The target is a DUF458 domain-containing protein from Bacillota.

Target sequence: MIFFSPTEGQLSLEELMQTLANYVLEQPEAKYKLIIGTDSQTTAQSTHFVTAIVAHRVGKGGRFFIRHQHQRPMFSLRQKLIHETALSLETITKVQAELLAHDLLFNYDLEVHVDAGHRGATRELIRDLVGLVITSGFTAKVKPDSFAASSVADRFTR

Starting minibinder sequence: MSEEEREFERLIEEFIRQLRRLGDPDPAREARWLLEVARAAGLTLAEKRRLVALFIEEYRRSR

This is the structural model for those sequences.
């Protein structure tokens, strides 16, 4: 699993964990969140999924990391949202396991954000996907497109 | 292979059959990709079945 940061370039999962550990050490008394969200864009050739991890020091900004995946073209907004949620769950589950192994799980509150891009057509699906996140053991939030994790993911799907 | 692995493979095969009936251009690739992601996410078998049901429902709507 490979991540990219504008500041640190390409990172392995282990290098990501080292970065997250160092981030806590800068201000050990602060509160930290890890926010994961995925967005996608489809062309004739492929669907490009971008998963963003936002490491947020509450009240003081944060850092972000992205993971890219490409799949066959998928044009249904609803089908893409299902895949986006599944990819976010994959990423947060692996990150949670590594945080535990590195003794960092206590320092980071983990959240999955599900994008509520279309109110009327997707409301029931959004509710079902939020339920899946919650039953998987994570905090779920439905956020406007302007929130950091969704905004970062969307910026890199283009 | 373990019983858990057999049940996972049966679920993949079932999902492939459903996607094929719906005219998916590459049912095996789609079914395996989504369910491998779900397995890596740590979803239970019941949760994987729910994810498949959601995807098939949305596939029917999008046709």

Every structure and binding outcome here is a computed prediction, with no affinity measurement behind it.

What happens when p.Glu47Gln removes a negative charge from the binder's third helix? Glu47 has no assignable contacts, because the starting design cannot be placed reliably on the target.

The substitution is predicted to improve binding, and this design becomes the reference, the best so far and the basis for subsequent steps. Gln47 rests against target Leu132 and hydrogen-bonds to target Thr135. A neutral amide probably sits beside a leucine more comfortably than a carboxylate does.

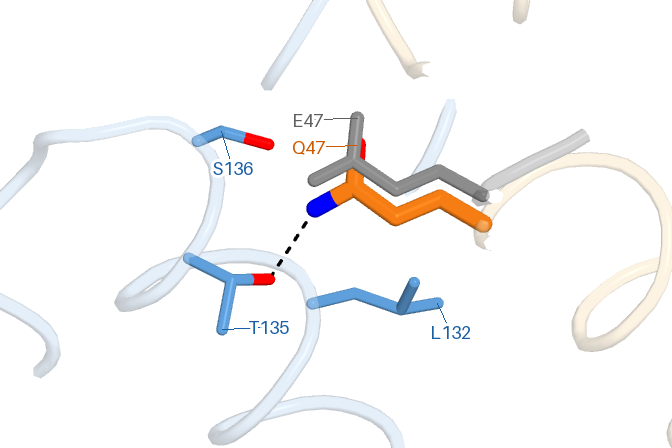
The substitution p.Glu47Gln, with the old side chain gray, the new one orange, and target Leu132, Thr135 and Ser136 blue. Throughout, dashed lines are the polar contacts of just the one model drawn; a bond that most other predictions lack is treated as absent in the text.

How does p.Gln47Tyr fare, putting an aromatic ring where glutamine meets target Leu132 and Thr135?

Predicted affinity is lower, so Gln47 stays. The variant has no dependable binding pose. Tyrosine can form hydrogen bonds, but its long, rigid side chain may hold the hydroxyl away from the glutamine's partner.

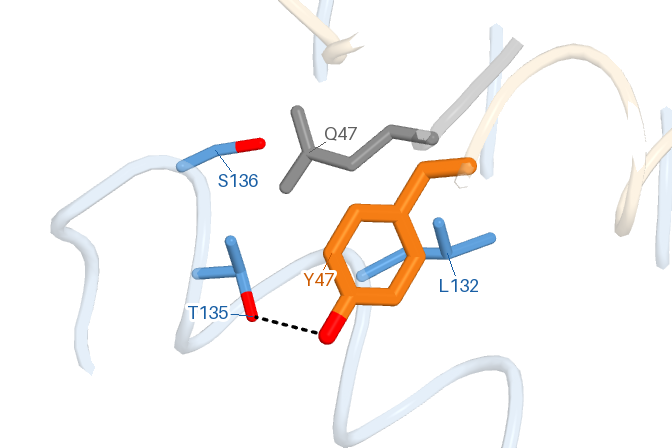
The substitution p.Gln47Tyr beside target Leu132, Thr135 and Ser136.

What follows from p.Glu30His and p.Val37Met in the binder's second helix? Glu30 forms a salt bridge with target Arg72 and a hydrogen bond with target His83, while Val37 nestles against target Ala86, Leu87 and Glu90.

The pair is expected to hurt binding and is dropped. The model cannot position this variant with confidence. Histidine would give up the charge pairing, and methionine may be too long for the valine's space, so either could be responsible.

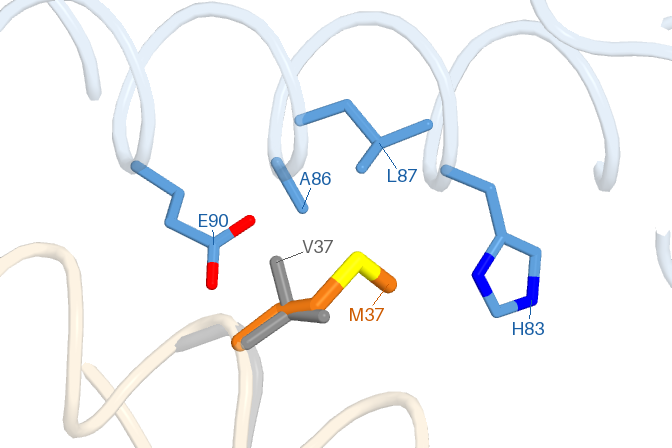
The substitution p.Val37Met near target His83, Ala86, Leu87 and Glu90.

What is the effect of p.Gln47Phe, which offers target Leu132 and Thr135 a purely hydrophobic ring in place of the amide?

This variant is predicted to bind much worse, and the reference stands. No reliable complex emerges. Phenylalanine might suit a leucine neighbour, but it adds bulk and its side chain cannot hydrogen-bond to the threonine, which plausibly explains the loss.

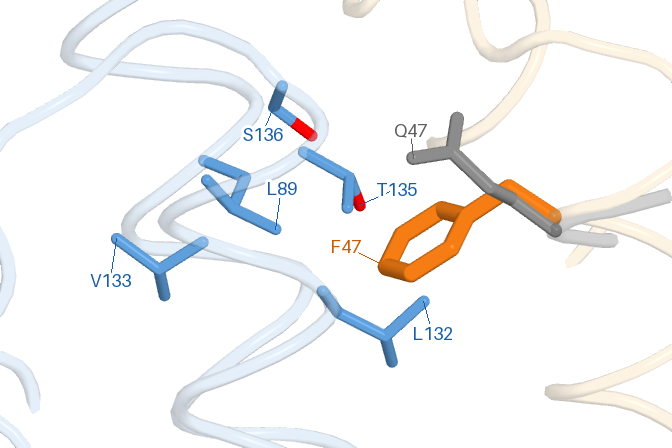
The substitution p.Gln47Phe, overlaid on the reference pose, near target Leu89, Leu132 and Thr135.

How do p.Leu43Gln and p.Leu54Phe act together? Leu43, in a binder loop, only grazes target Leu89 and Ser136, and Leu54, in the third helix, lies against target Asp128.

They are expected to reduce affinity sharply, and neither is kept. The binder's placement becomes uncertain. A polar residue may unsettle the loop, or the ring may crowd the helix contact, but this step cannot separate the two.

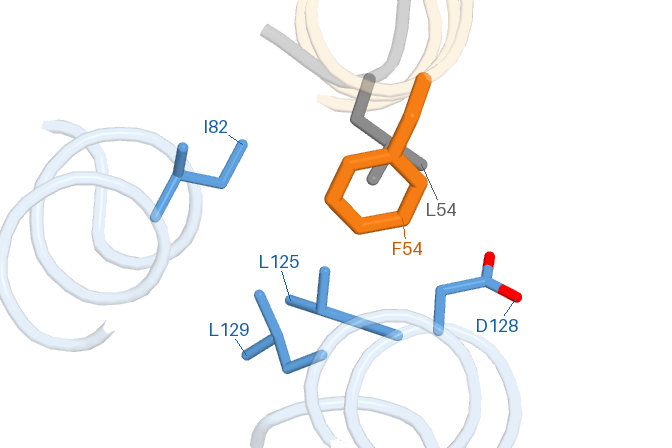
The substitution p.Leu54Phe among target Ile82, Leu125, Asp128 and Leu129.

What comes of enlarging two second-helix alanines through p.Ala40Val and p.Ala41Gln? Both touch target Glu90, and Ala41 also contacts target Leu89 and makes a backbone hydrogen bond to target Thr93.

Predicted affinity falls a long way, so both alanines remain. There is no trustworthy pose to inspect. The helix probably runs so close to the target here that extra bulk pushes the surfaces apart.

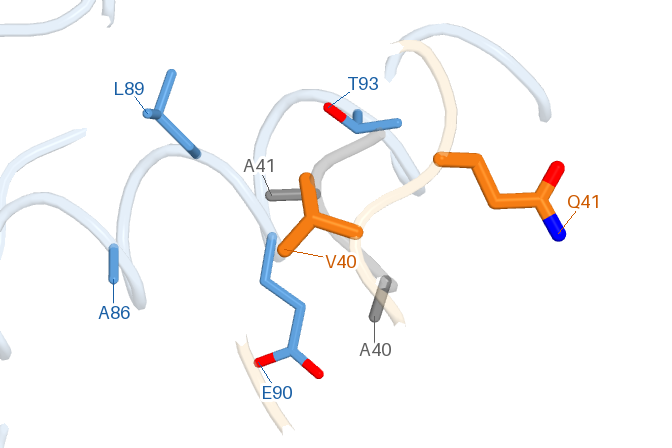
The substitutions p.Ala40Val and p.Ala41Gln, overlaid on the reference pose, with target Ala86, Leu89, Glu90 and Thr93.

What about p.Trp33Phe with p.Ala40Leu? Trp33, in the binder's second helix, spreads across target Phe49, Gln71, His83 and Leu87, while Ala40 meets target Glu90.

The combination is predicted to impair binding severely and is discarded. It yields no convincing docked arrangement. Leucine may overfill the alanine's space, although the smaller ring at binder position 33, which lacks a polar group, could also contribute.

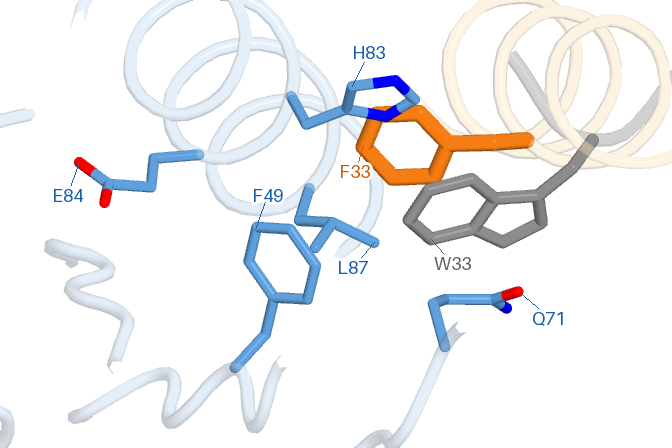
The substitution p.Trp33Phe, overlaid on the reference pose, with target Phe49, Gln71, His83 and Leu87.

Where do p.Glu4Arg and p.Leu54Tyr lead? Glu4, in the binder's first helix, has no lasting contact with the target, whereas Leu54 touches target Asp128.

The design is predicted to bind worse, leaving the reference in place. Its contacts cannot be assigned with confidence. An aromatic ring may fit poorly at binder position 54, though the charge reversal could have an effect of its own.

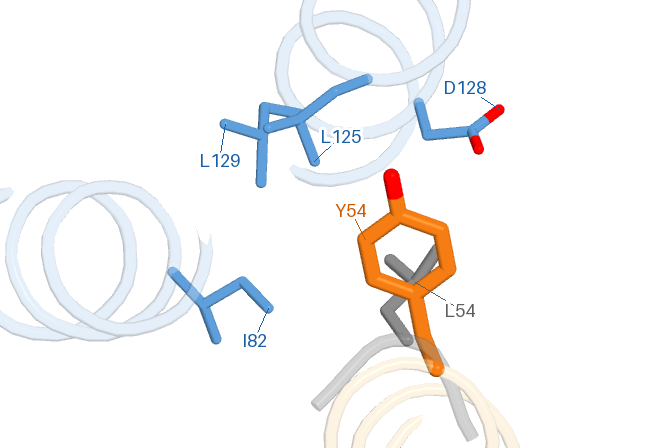
The substitution p.Leu54Tyr among target Ile82, Leu125, Asp128 and Leu129.

How does the binder respond to p.Trp33Tyr and p.Leu45Met? Trp33 covers target Phe49, Gln71, His83 and Leu87, and Leu45, in the third helix, makes no persistent target contact.

Predicted affinity is much higher, and both substitutions enter the reference alongside Gln47. Tyr33 lies against only target Gln71 and His83, and Met45 stays out of steady contact. A phenol may suit these two polar neighbours, but the contacts alone do not explain so large a gain, and neither substitution can claim it separately.

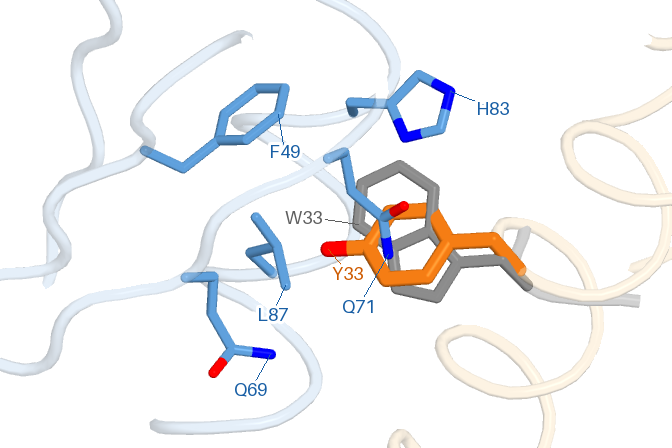
The substitution p.Trp33Tyr with target Phe49, Gln69, Gln71, His83 and Leu87.

What does p.Leu54Val do by shortening the side chain that rests on target Asp128?

It is expected to hurt binding considerably, so Leu54 is retained. Valine still touches the aspartate, but binder Leu51 loses contact with target Ile82. Valine's shorter reach and weaker helix preference may disturb nearby packing. Together with the aromatic variants, this suggests that leucine's shape matters here.

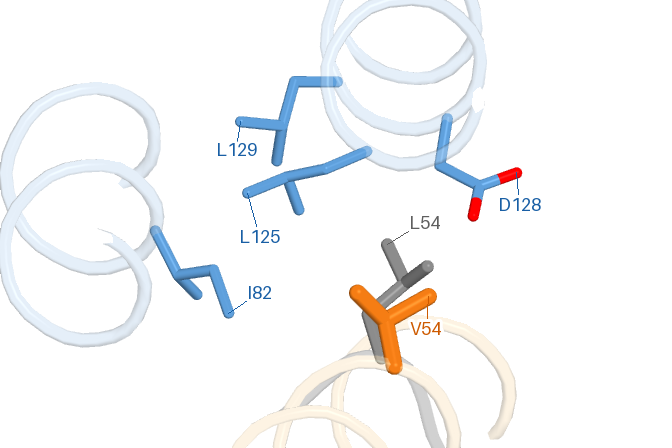
The substitution p.Leu54Val among target Ile82, Leu125, Asp128 and Leu129.

What if p.Tyr33Trp and p.Gln47Glu restore two starting residues while Met45 stays? Tyr33 contacts target Gln71 and His83, and Gln47 touches target Leu132 and hydrogen-bonds to the backbone of target Thr135.

The reversal is predicted to impair binding greatly and is not adopted. Trp33 regains target Phe49 and Leu87, but Glu47 merely brushes target Thr135 and Ser136. Binder Arg61 gains a salt bridge with target Glu124, while binder Leu51 leaves target Ile82. Met45 appears insufficient by itself, and the lost amide contacts are one likely cost.

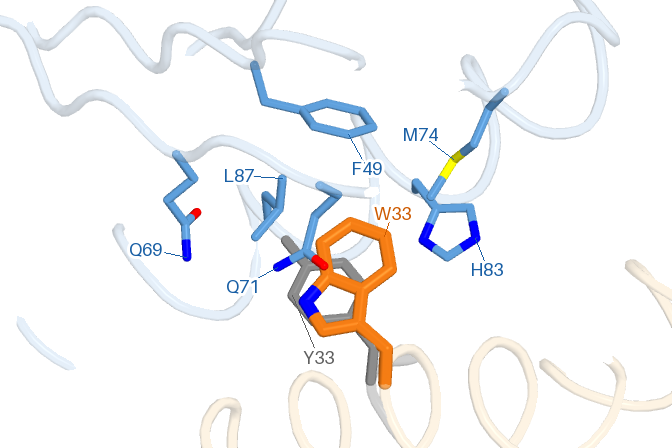
The substitution p.Tyr33Trp with target Phe49, Gln71, His83 and Leu87.

What results from p.Leu34Ile and p.Tyr59Thr? Leu34, in the second helix, sits against target Ile82 and His83, and Tyr59, in the third, leans on target Gln79.

Much lower affinity is predicted, and the reference is unchanged. The model finds no clear binding mode. Isoleucine branches closer to the backbone and may fit less well, while threonine may be too short to reach the glutamine.

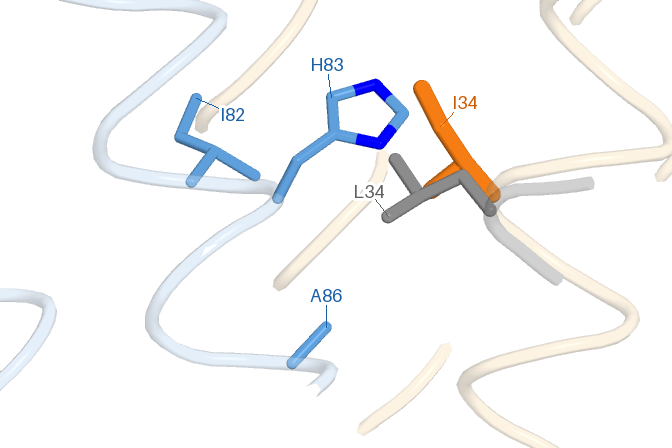
The substitution p.Leu34Ile beside target Ile82, His83 and Ala86.

How does p.Leu43Asn play out, given that this loop leucine only skims target Leu89 and Ser136?

This single substitution is expected to reduce affinity greatly, so Leu43 stays. The variant cannot be docked reliably, a loss that such light contacts do not explain. The leucine may support the binder's own hydrophobic packing, which would also fit the earlier result involving glutamine here.

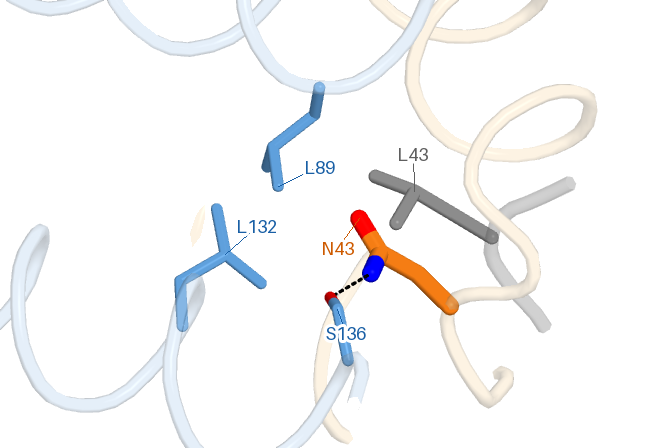
The substitution p.Leu43Asn near target Leu89, Leu132 and Ser136.

What do p.Asp26Gly and p.Phe55Tyr bring? Asp26, in a binder loop, has marginal contact with target Arg72, and Phe55, in the third helix, presses on target Gln79 and Ile82.

The variant is predicted to bind far worse and is set aside. Gly26 makes a backbone hydrogen bond to target Arg72, and Tyr55 adds target His83 to the ring's contacts. However, binder Asp24 loses its salt bridge to target Arg72, binder Glu30 its hydrogen bond to target His83, and binder Tyr59 its contact with target Gln79. Binder Arg29 also comes near the like-charged target Arg72. These disruptions probably outweigh the gains.

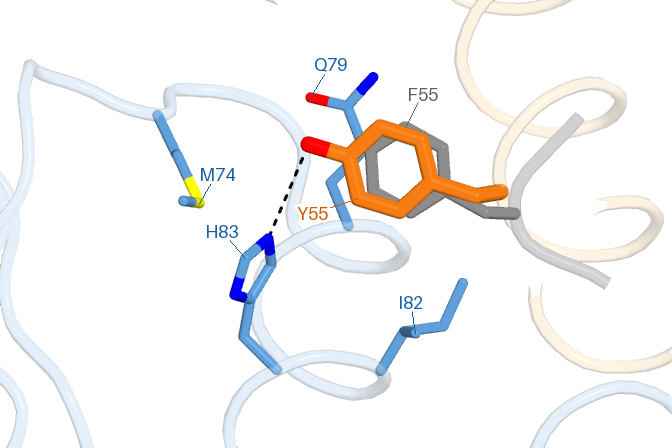
The substitution p.Phe55Tyr with target Met74, Gln79, Ile82 and His83.

What happens when p.Val37Thr and p.Ala40Ser add hydroxyl groups to the second helix? Val37 touches target Ala86, Leu87 and Glu90, and Ala40 touches the same glutamate.

The pair is expected to enhance affinity, and both join the reference. Thr37 keeps the valine's contacts, and Ser40 adds a hydrogen bond to target Glu90. Binder Leu51 shifts from target Ile82 to Leu132, and binder Gln47 loses its bond to the backbone of target Thr135, though it still hydrogen-bonds to that residue. Small polar side chains probably suit the glutamate without crowding it, but their separate contributions are unknown.

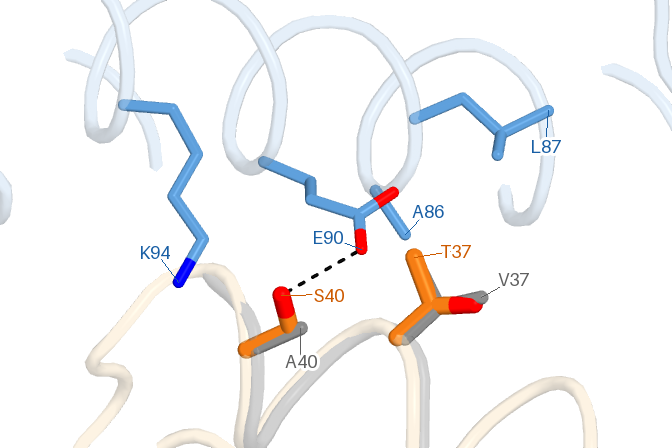
The substitutions p.Val37Thr and p.Ala40Ser facing target Ala86, Leu87, Glu90 and Lys94.

How does p.Phe55Tyr fare when paired with p.Glu57Asp? Phe55 now contacts target Met74, Gln79, Ile82 and His83, while Glu57, on the same binder helix, has no consistent target partner.

Predicted affinity drops steeply, and neither substitution is carried forward. Tyr55 hydrogen-bonds to target His83 but packs against only that residue and target Ile82. Binder Tyr33 gains a backbone hydrogen bond to target Gln71 and contact with target Arg72, and binder Gln47 regains the backbone of target Thr135. Meanwhile, target Arg72 loses its salt bridge with binder Asp24 and its contact with binder Pro25, and binder Arg29 loses its hydrogen bond to target Gln71. Both Tyr55 variants lose that salt bridge, hinting that the hydroxyl shifts the binder, although neither isolates it.

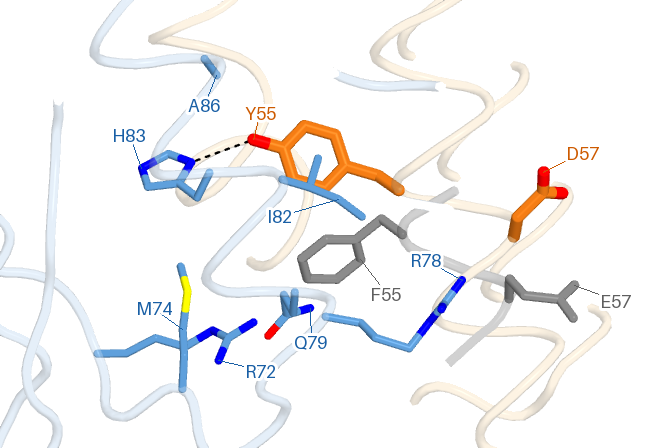
The substitutions p.Phe55Tyr and p.Glu57Asp with target Arg72, Met74, Gln79, Ile82 and His83.

What is the result of p.Ala41Leu with p.Gln47Ser? Ala41 lies against target Leu89 and Glu90 with a backbone hydrogen bond to target Thr93, and Gln47 engages target Leu132 and Thr135.

This step is predicted to impair binding heavily, so the reference holds. No well-defined complex is obtained. Leucine may be too large for the alanine's place, and serine too short to reach the glutamine's partners.

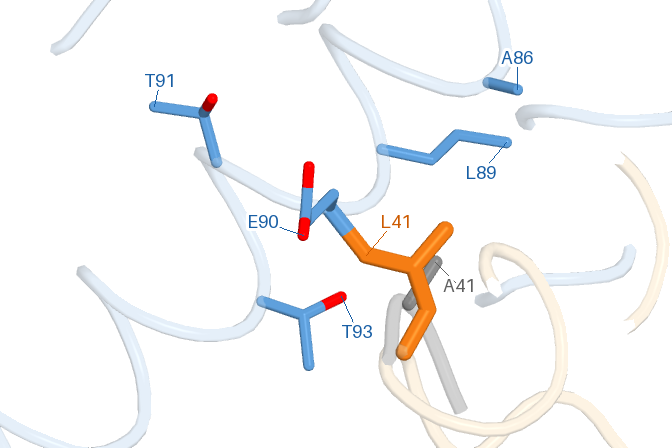
The substitution p.Ala41Leu near target Ala86, Leu89, Glu90 and Thr93.

The best design overall carries p.Trp33Tyr, p.Val37Thr, p.Ala40Ser, p.Leu45Met and p.Glu47Gln. It has a confidently modelled interface and is predicted to bind far better than the start.

Final sequence: MSEEEREFERLIEEFIRQLRRLGDPDPAREARYLLETARSAGLTMAQKRRLVALFIEEYRRSR

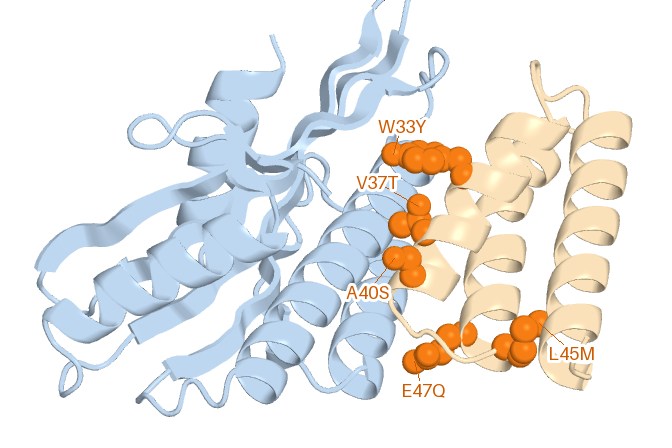
The final complex, with the target pale blue, the binder pale orange, and side chains that differ from the start as orange spheres.

The predictions favor a binder that meets this target mainly through its second and third helices. On the second, they favor Tyr33 against target Gln71 and His83, Leu34 against target Ile82 and His83, and compact Thr37, Ser40 and Ala41 around target Glu90. On the third, they favor the neutral amide of Gln47 at target Leu132 and Thr135, with hydrophobic Leu51 on target Leu132, Leu54 on target Leu125 and Asp128, and Phe55 among target Met74, Gln79, Ile82 and His83. Binder Leu43 adds a loop contact with target Leu132, and binder Tyr59 covers target Gln79. Salt bridges complete the modelled interface, joining binder Asp24 and Glu30 to target Arg72, binder Glu58 to target Arg78, and binder Arg50 to target Asp128.

Single substitutions argue most directly against glutamate or an aromatic ring at binder position 47, valine at 54 and asparagine at 43. With less certainty, because the substitutions come in pairs, the predictions also disfavor added bulk at binder positions 37, 40 and 41, aromatic rings at 54 and tyrosine at 55. A new hydrogen bond seems worthwhile only when the surrounding fit and charge pairing survive.